Mutations in a nanobody designed against a recombinase

The binder, a nanobody, covers a largely helical surface of a recombinase from Gammaproteobacteria, together with neighbouring loops and the end of the chain.

Target sequence: MDYEEYELLVEQQRVKNNQLLEQFESHLKGEKLSEKTVSKHLNNLDFYVNHYLLYEEIIEPQNGGVEEIGYFFEGWFPRKAMWSSPESVKATITVLKKFYKYLLSQGLVSLSQYSELLEVIKENKYEWTSYYQPMESGW

Starting binder: QLQLVESGGGLVQAGGSLRLSCTASGSIYSAGWFRQGPGKEREFVAYIGIKYDYEYYADSVKGRFTISRDNAKNTLYLQMNSLKSEDTAVYYCAAFDEPGLLDSVWGKGTRVTVSS

This is the structural model for those sequences.
């Protein structure tokens, strides 16, 4: 696959992701969350689905839960999000749980996929949050 | 090639205020301010997401510093109030490019010195 073809596929997936984020935004607003809380959730979720899941690969959101969440919190997020903190990790975990529950309700992930994601989070949340440190870039 | 240029640093008395600016030469996804004090590691100060307009602050500056932006001028601001001697540092602007870029870009920094 040449670079131009790859870049086209990335952009196609980004368009689909943005449509899904708009649907999810409407869902969050229906839950009576404040505008600030909705913006926080969408900011954190957008970083996951549009930057991490499209980083050097094209991973659809429905395939990006169980197998990717550990690599994200343990490596990619601390390395790329120099602003990150235990608070932002906790907030990102919260929106990922909400988002994948929403995908379940839309038939985009199975109950077994959602249940496995929750198990991964439960087993790792303490380590991801309690010992979290952003990594400094060698700029 | 994205470039970031900081300005607005200087000498200020403790308790005073100062506003830093960072002008970007192109589109950015998100941006922030970092600082490095004498003999210290570089530390996070403030972050702003452009698409969804959400801010994060380091605990040491919450309530005193405000990050903001002017999209028309492609400029990021850091309003620093109630300055303390421990705020003395070189302040750096950093940003992620949009879309599809995965590395941050850094400015050269602007020095802030807070006296007595």
């Amino acid at each position: 696959m040449d670079y131009e073809e790859y870049e086209l596929l990335v952009e196609q997936q980004r368009v689909k992701n943005n449509q899904l984020l708009e649907q999810f935004e409407s869902h969050l607003k229906g839950e009576k969350l404040s505008e600030k809380t909705v913006s926080k959730h969408l900011n954190n979720l957008d970083f996951y689905v549009n930057h991490y899941l499209l980083y050097e690969e094209i991973i659809e959101p429905q395939n990006g839960g169980v197998e990717e969440i550990g690599y994200f919190f343990e490596g990619w997020f601390p390395r790329k999000a120099m602003w990150s903190s235990p608070e932002s990790v906790k907030a990102t975990i919260t929106v990922l749980k909400k988002f994948y529950k929403y995908l379940l309700s839309q038939g985009l992930v199975s109950l077994s996929q959602y249940s496995e994601l929750l198990e991964v989070i439960k087993e790792n949340k303490y380590e991801w949050t309690s010992y979290y440190q952003p990594m400094e870039s060698g700029w | 090639q994205l470039q970031l240029v900081e300005s607005g640093g200087g000498l200020v008395q403790a308790g005073g205020s100062l506003r830093l600016s960072c002008t970007a030469s192109g589109s950015i996804y998100s941006a922030g301010w970092f600082r490095q004090g004498p003999g210290k590691e570089r530390e996070f100060v403030a972050y702003i997401g452009i698409k969804y307009d959400y801010e994060y602050y380091a605990d040491s500056v919450k309530g005193r510093f405000t990050i903001s932006r002017d999209n028309a001028k492609n400029t990021l601001y850091l309003q620093m109030n109630s300055l303390k001697s421990e705020d003395t540092a070189v302040y750096y602007c950093a940003a992620f490019d949009e879309p599809g870029l995965l590395d941050s870009v850094w400015g050269k920094g602007t020095r802030v010195t807070v006296s007595s």

All structures and outcomes here are computed predictions, not measurements, and real binding may differ. Numbering runs sequentially along each chain and follows no antibody scheme. Each candidate is made from, and compared with, the template, meaning the best design so far. Mutations are always in the binder.

1. D103P/S104K replaces D103, which forms a salt bridge with target K80, and S104, which grazes target M82 and W139. The pair is predicted to make the binder bind worse and is dropped. The pose shifts, P103 rests on target M82, and K104 finds no lasting partner. Losing the salt bridge may contribute, but neither mutation is tested alone.

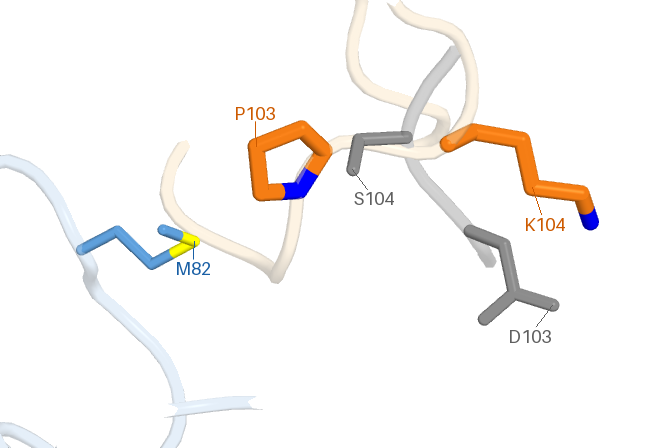
D103P/S104K near target M82, with the old binder laid onto the new pose, old side chains in gray, new ones in orange and target residues in blue. Only one of the repeated predictions is pictured each time, with dashes for its possible hydrogen bonds; the discussion ignores those that don't recur across predictions.

2. G100V alters a glycine in marginal contact with target R14. In the model it appears inconsequential for binding, and the template stands. V100 reaches target E7 and binder Y52 settles against target S39, but these added contacts bring no evident benefit.

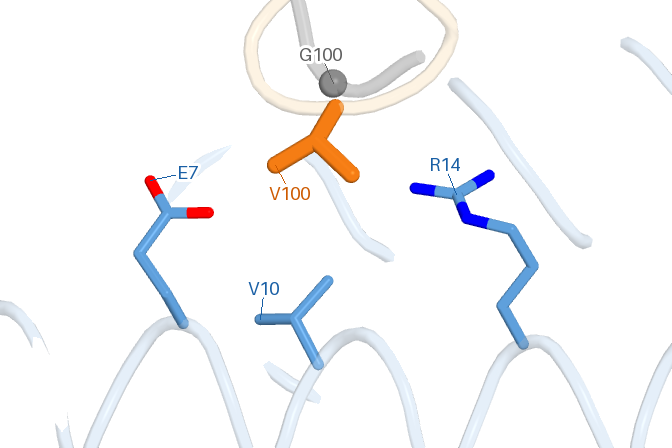
G100V with target E7, V10 and R14.

3. G49H/F96E changes G49, which just reaches target N43, and F96, which lies against target K80. In silico, the pair should lower affinity greatly, and it is discarded. The binder can no longer be placed reliably, so contacts cannot explain the result. Crowding at position 49 and loss of the ring at 96 are both possible causes.

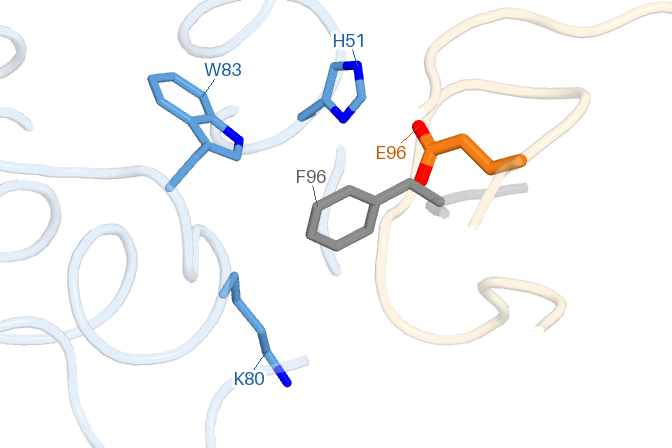
F96E with target H51, K80 and W83.

4. Y47T removes a ring that sits against target W83. Predicted binding comes out weaker than for the template, so Y47 stays. T47 still touches W83, while binder Y54 loses target K36. A short, branched side chain probably covers less of the broad tryptophan ring.

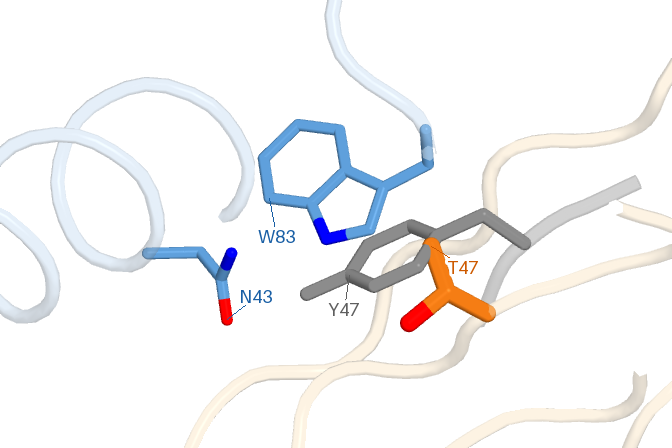
Y47T with target N43 and W83.

5. Y54A trims a tyrosine that leans on target K36 and K40. The variant is predicted to leave the binder better able to bind, and it becomes the template. A54 fits against target S39, K40 and N43. Elsewhere, binder F34 gains packing with target W139, binder Y47 with target M82, and binder K51 with target D46. A methyl group may let the binder seat more closely on this helix.

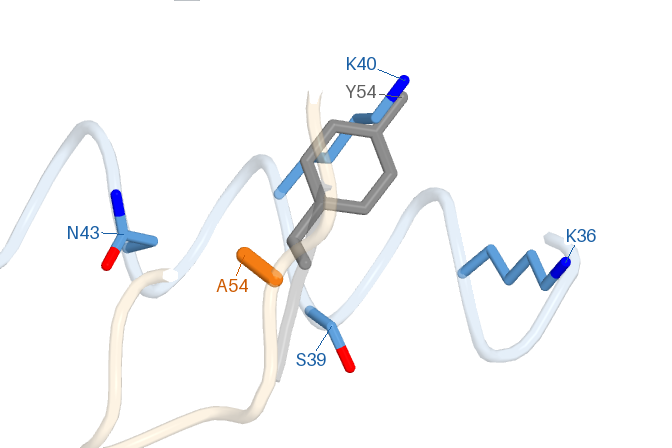
Y54A with target K36, S39, K40 and N43.

6. G100V is applied to the new template, where G100 has no persistent target contact. It is predicted to be neutral for binding and is not kept. Valine finds no stable partner either, suggesting that this position lies at the margin of the interface.

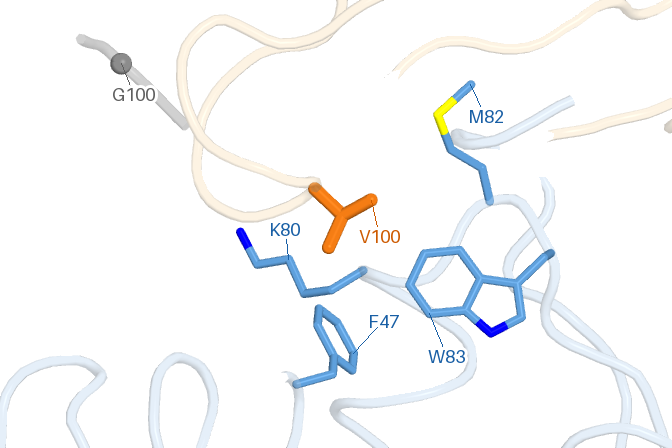
G100V with target F47, K80, M82 and W83, the old binder laid onto the new pose.

7. A54Y/L101I restores tyrosine where A54 meets target S39, K40 and N43, and changes L101, which has no regular partner. The pair is expected to make the binder bind worse and is dropped. Y54 touches target K40 and N43, and I101 remains free. Binder D103 gains a salt bridge to target K80, but binder Y52 loses its backbone hydrogen bond and packing with target S39. Given candidate 5, renewed bulk at position 54 is the likelier cause.

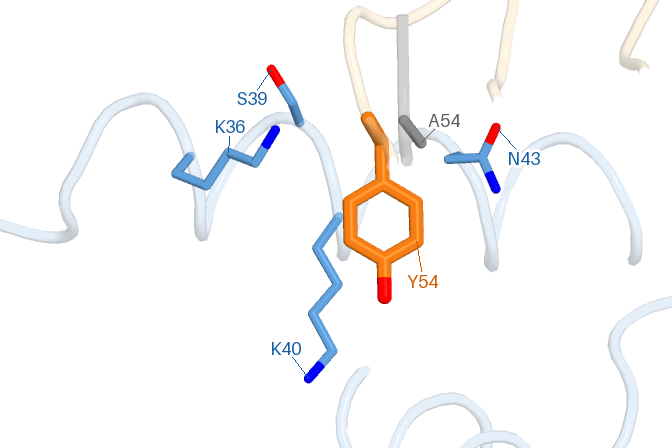
A54Y with target K36, S39, K40 and N43.

8. Y47M replaces a ring that now contacts target M82 and W83. The mutation appears inconsequential for predicted binding, and Y47 is retained. Of those partners M47 keeps only W83, while binder E55 gains a salt bridge to target K36. Methionine's long, nonpolar side chain may be an adequate substitute for the ring.

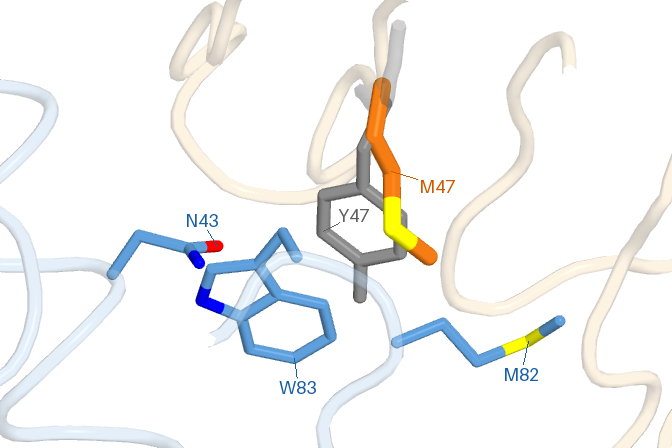
Y47M with target N43, M82 and W83.

9. Y52T shortens a residue that lies along target S39, L42, N43 and D46 and hydrogen bonds to S39 through its backbone. In silico, it should lower affinity sharply, and the template is unchanged. The pose shifts, and T52 engages only S39, through hydrogen bonds and packing. Binder Y29 also loses its hydrogen bond to target D46. The new polar contacts apparently cannot replace a ring spanning successive helical turns.

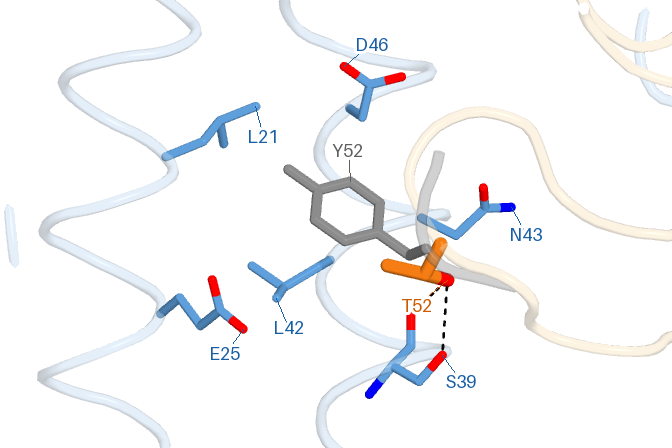
Y52T with target S39, L42, N43 and D46.

10. Y47D puts a carboxylate in place of the ring touching target M82 and W83. Computed binding comes out far weaker than for the template, which is retained. D47 still contacts W83, and binder E55 pairs with target K36, much as in candidate 8. The contacts therefore do not explain the difference, which probably reflects the cost of burying a charge against nonpolar residues.

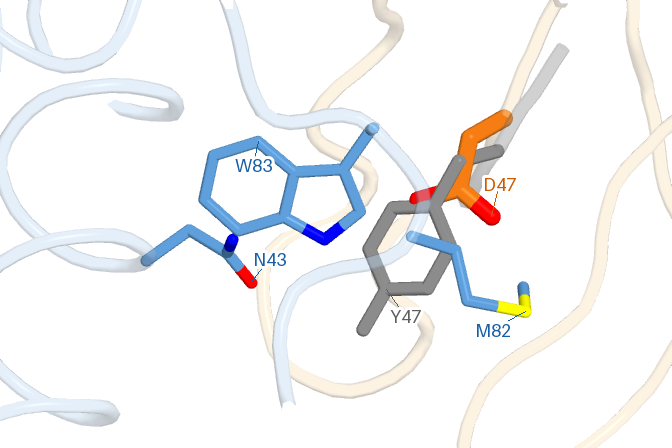
Y47D with target N43, M82 and W83.

11. G49L adds a side chain where glycine only brushes target N43. The variant is predicted to leave the binder much less able to bind and is discarded. L49 presses on target N43 and W83, while binder A54 loses target S39 and binder L102 loses target W76. Leucine may act as a wedge, making its own contacts at the expense of the wider fit.

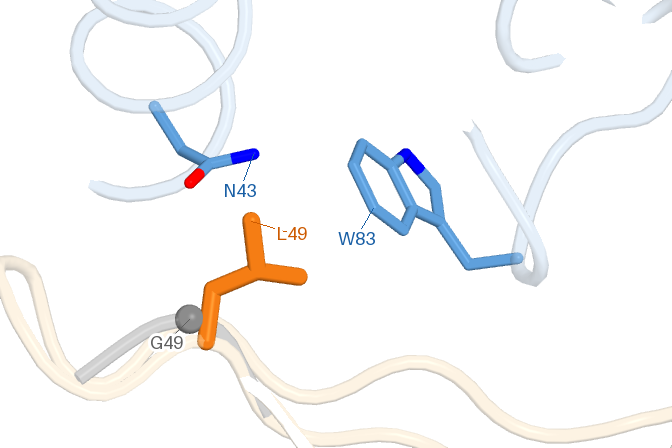
G49L with target N43 and W83.

12. Y52L/L101G removes the ring lying along target S39, L42, N43 and D46, as well as a leucine without a settled contact. The pair is predicted to be highly detrimental to binding and is dropped. No dependable pose emerges. Loss of the ring would agree with candidate 9, although glycine at 101 could also loosen its loop.

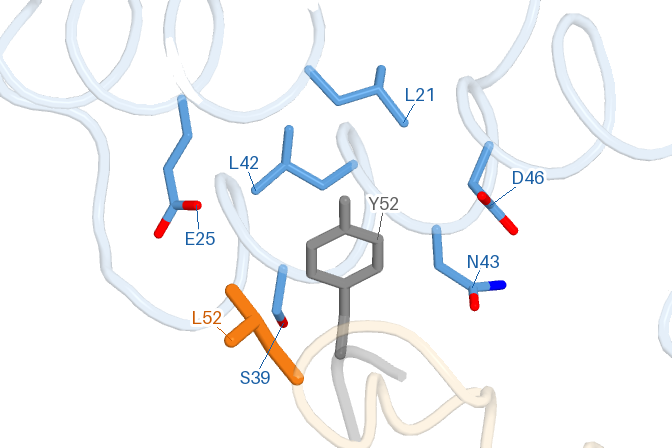
Y52L with target S39, L42, N43 and D46.

13. Y47W enlarges the ring that contacts target M82 and W83. It is predicted to make the binder bind better and joins Y54A in the template. W47 keeps the same partners. Binder F96 gains target W83 and binder W106 gains target M82, though binder F34 loses target W139. The series suggests that nonpolar area matters here: tryptophan leads, tyrosine and methionine are comparable, small threonine trails, and charged aspartate fares worst.

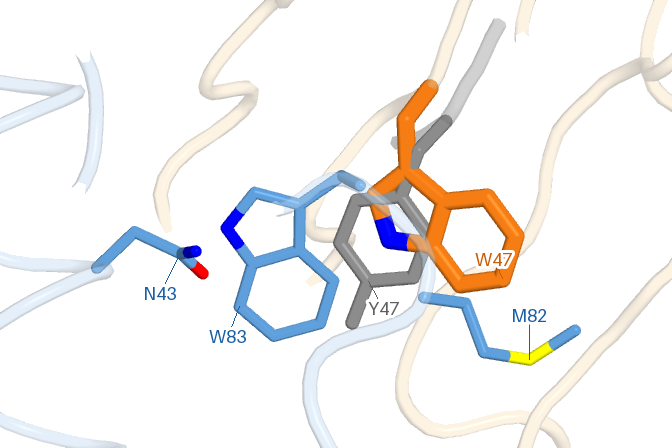
Y47W with target N43, M82 and W83.

14. Y29W/A54L changes Y29, which hydrogen bonds to target D46 and H51 and rests on the latter, and A54, which meets target S39, K40 and N43. In the model the pair appears strongly detrimental to binding, and it is not kept. W29 still lies on H51 but lacks the hydrogen bonds, L54 misses S39, and binder Y56 loses its hydrogen bond to target N44. The missing hydroxyl, the added bulk or both could be responsible.

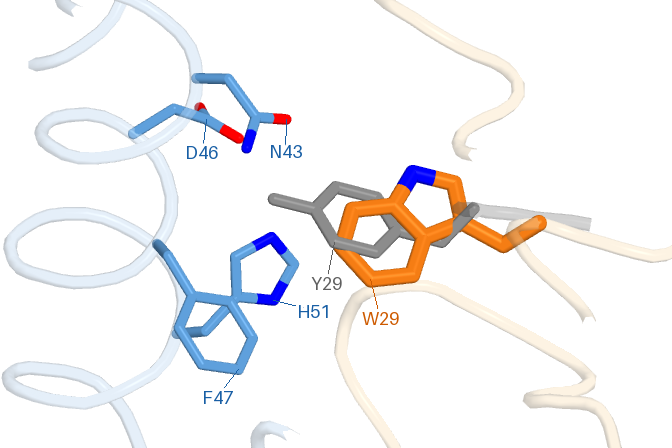
Y29W with target N43, D46, F47 and H51.

15. S30F/F96Y replaces S30, which skims target W83, and F96, which contacts target K80, M82 and W83. In silico, the pair should raise affinity, and both mutations enter the template. F30 lies against target H51, which binder Y29 releases. Y96 stays against M82 and hydrogen bonds to the backbone of target K80 and M82, while the backbone of binder L101 also bonds to K80. Both the new ring and the new hydroxyl plausibly help, but their contributions are not separated.

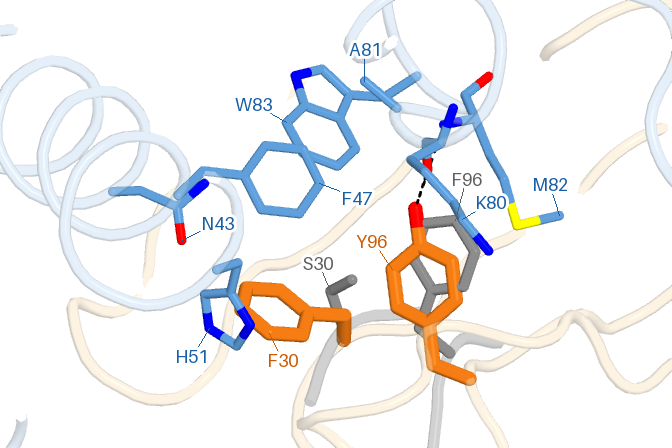
S30F/F96Y with target H51, K80, M82 and W83.

16. G100V/L101I alters G100, in slight contact with target Y55, and L101, whose backbone bonds to target K80. Predicted binding comes out about equal to that of the template, which stands. V100 only grazes target R14 and Y55, and I101 preserves the hydrogen bond. A bond made by the backbone probably tolerates such a conservative side-chain exchange.

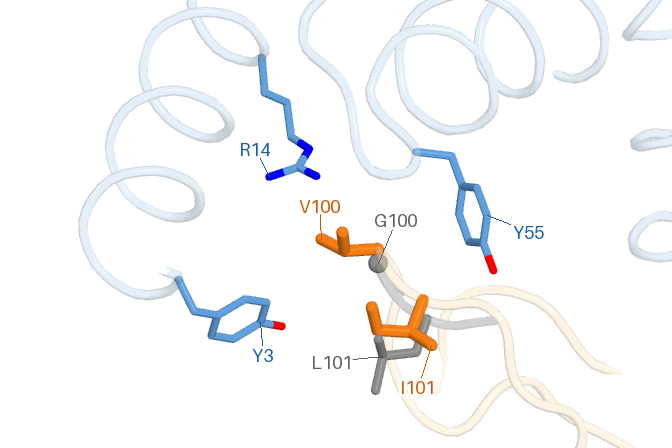
G100V/L101I with target Y3, R14 and Y55.

17. W47Y/A54F shrinks the ring on target M82 and W83 and enlarges the residue facing target S39, K40 and N43. The variant is expected to leave the binder less able to bind and is dropped. In a shifted pose, Y47 keeps its partners and adds a hydrogen bond to target N43, but neither F54 nor binder Y52 holds target S39. Both mutations run against preferences seen earlier, so each may contribute.

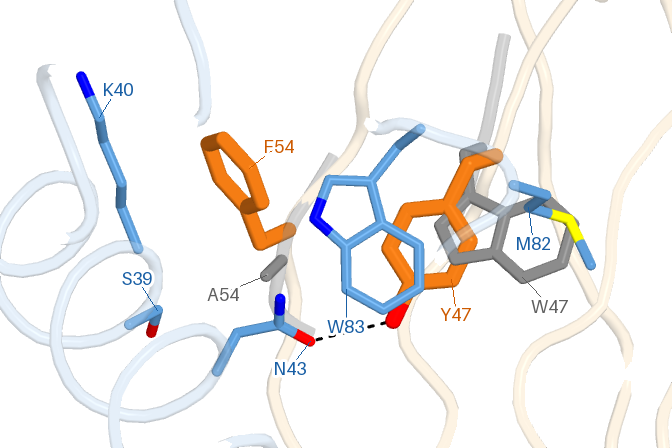
W47Y/A54F with target S39, K40, N43, M82 and W83.

18. S104M lengthens a serine that now sits against target M82. It is predicted to be detrimental to binding, and S104 stays. M104 also touches M82, but binder W47 and Y96 lose their packing there, and Y96 loses its hydrogen bond to that residue's backbone. Methionine seems to displace better contacts, a loss that new packing of binder L101 with target F47, H51 and W76 does not offset.

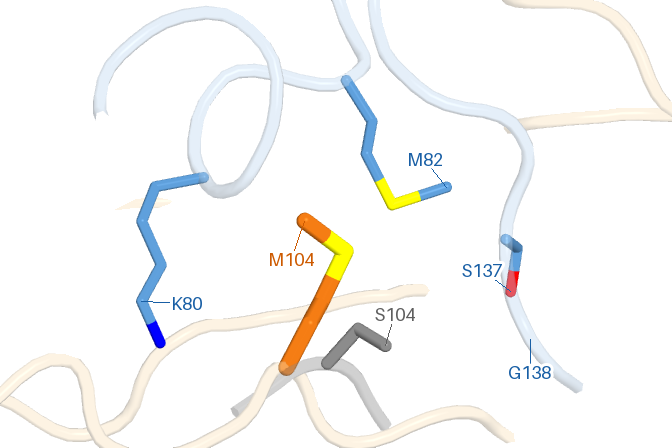
S104M with target K80, M82, S137 and G138.

The best design overall is candidate 15, which carries S30F/Y47W/Y54A/F96Y. It has a confidently modelled interface and is predicted to bind far better than the starting binder.

Final binder: QLQLVESGGGLVQAGGSLRLSCTASGSIYFAGWFRQGPGKEREFVAWIGIKYDAEYYADSVKGRFTISRDNAKNTLYLQMNSLKSEDTAVYYCAAYDEPGLLDSVWGKGTRVTVSS

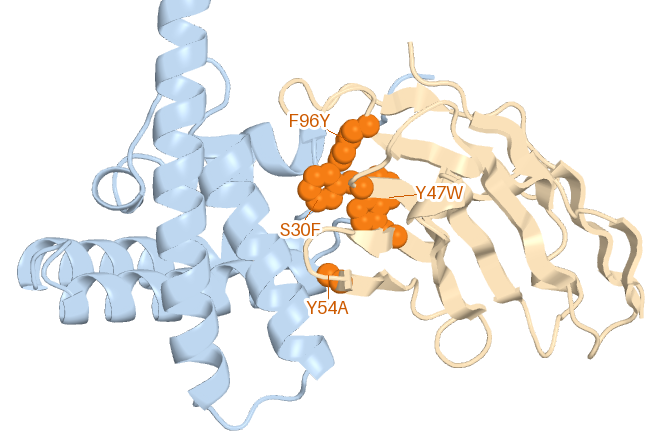
The whole final complex, with the target in pale blue, the binder in pale orange and the side chains that differ from the start as orange spheres.

The predictions favor a binder that surrounds the target's K80 to W83 loop with large, mostly nonpolar side chains. Tryptophan is the best residue tried at binder position 47, facing target M82 and W83. Binder Y96, which bonds to that loop's backbone, is favored in combination with binder F30 against target H51. Along the target helix from S39 to D46, the preference is for tyrosine at binder position 52 and small residues nearby: glycine at 49 and alanine at 54. The modelled interface also includes salt bridges from binder K51 to target D46 and from binder D103 to target K80, and hydrogen bonds from binder Y56 to target N43 and N44, though none is tested in isolation.

In the binder, the predictions disfavor a short polar or acidic residue at 47, loss of the ring at 52, bulk at 49 or 54, and methionine at 104. Valine at 100 and isoleucine at 101 make little difference. An added contact is not enough on this surface, and the favored side chains are those that also keep the binder seated on both the helix and the loop.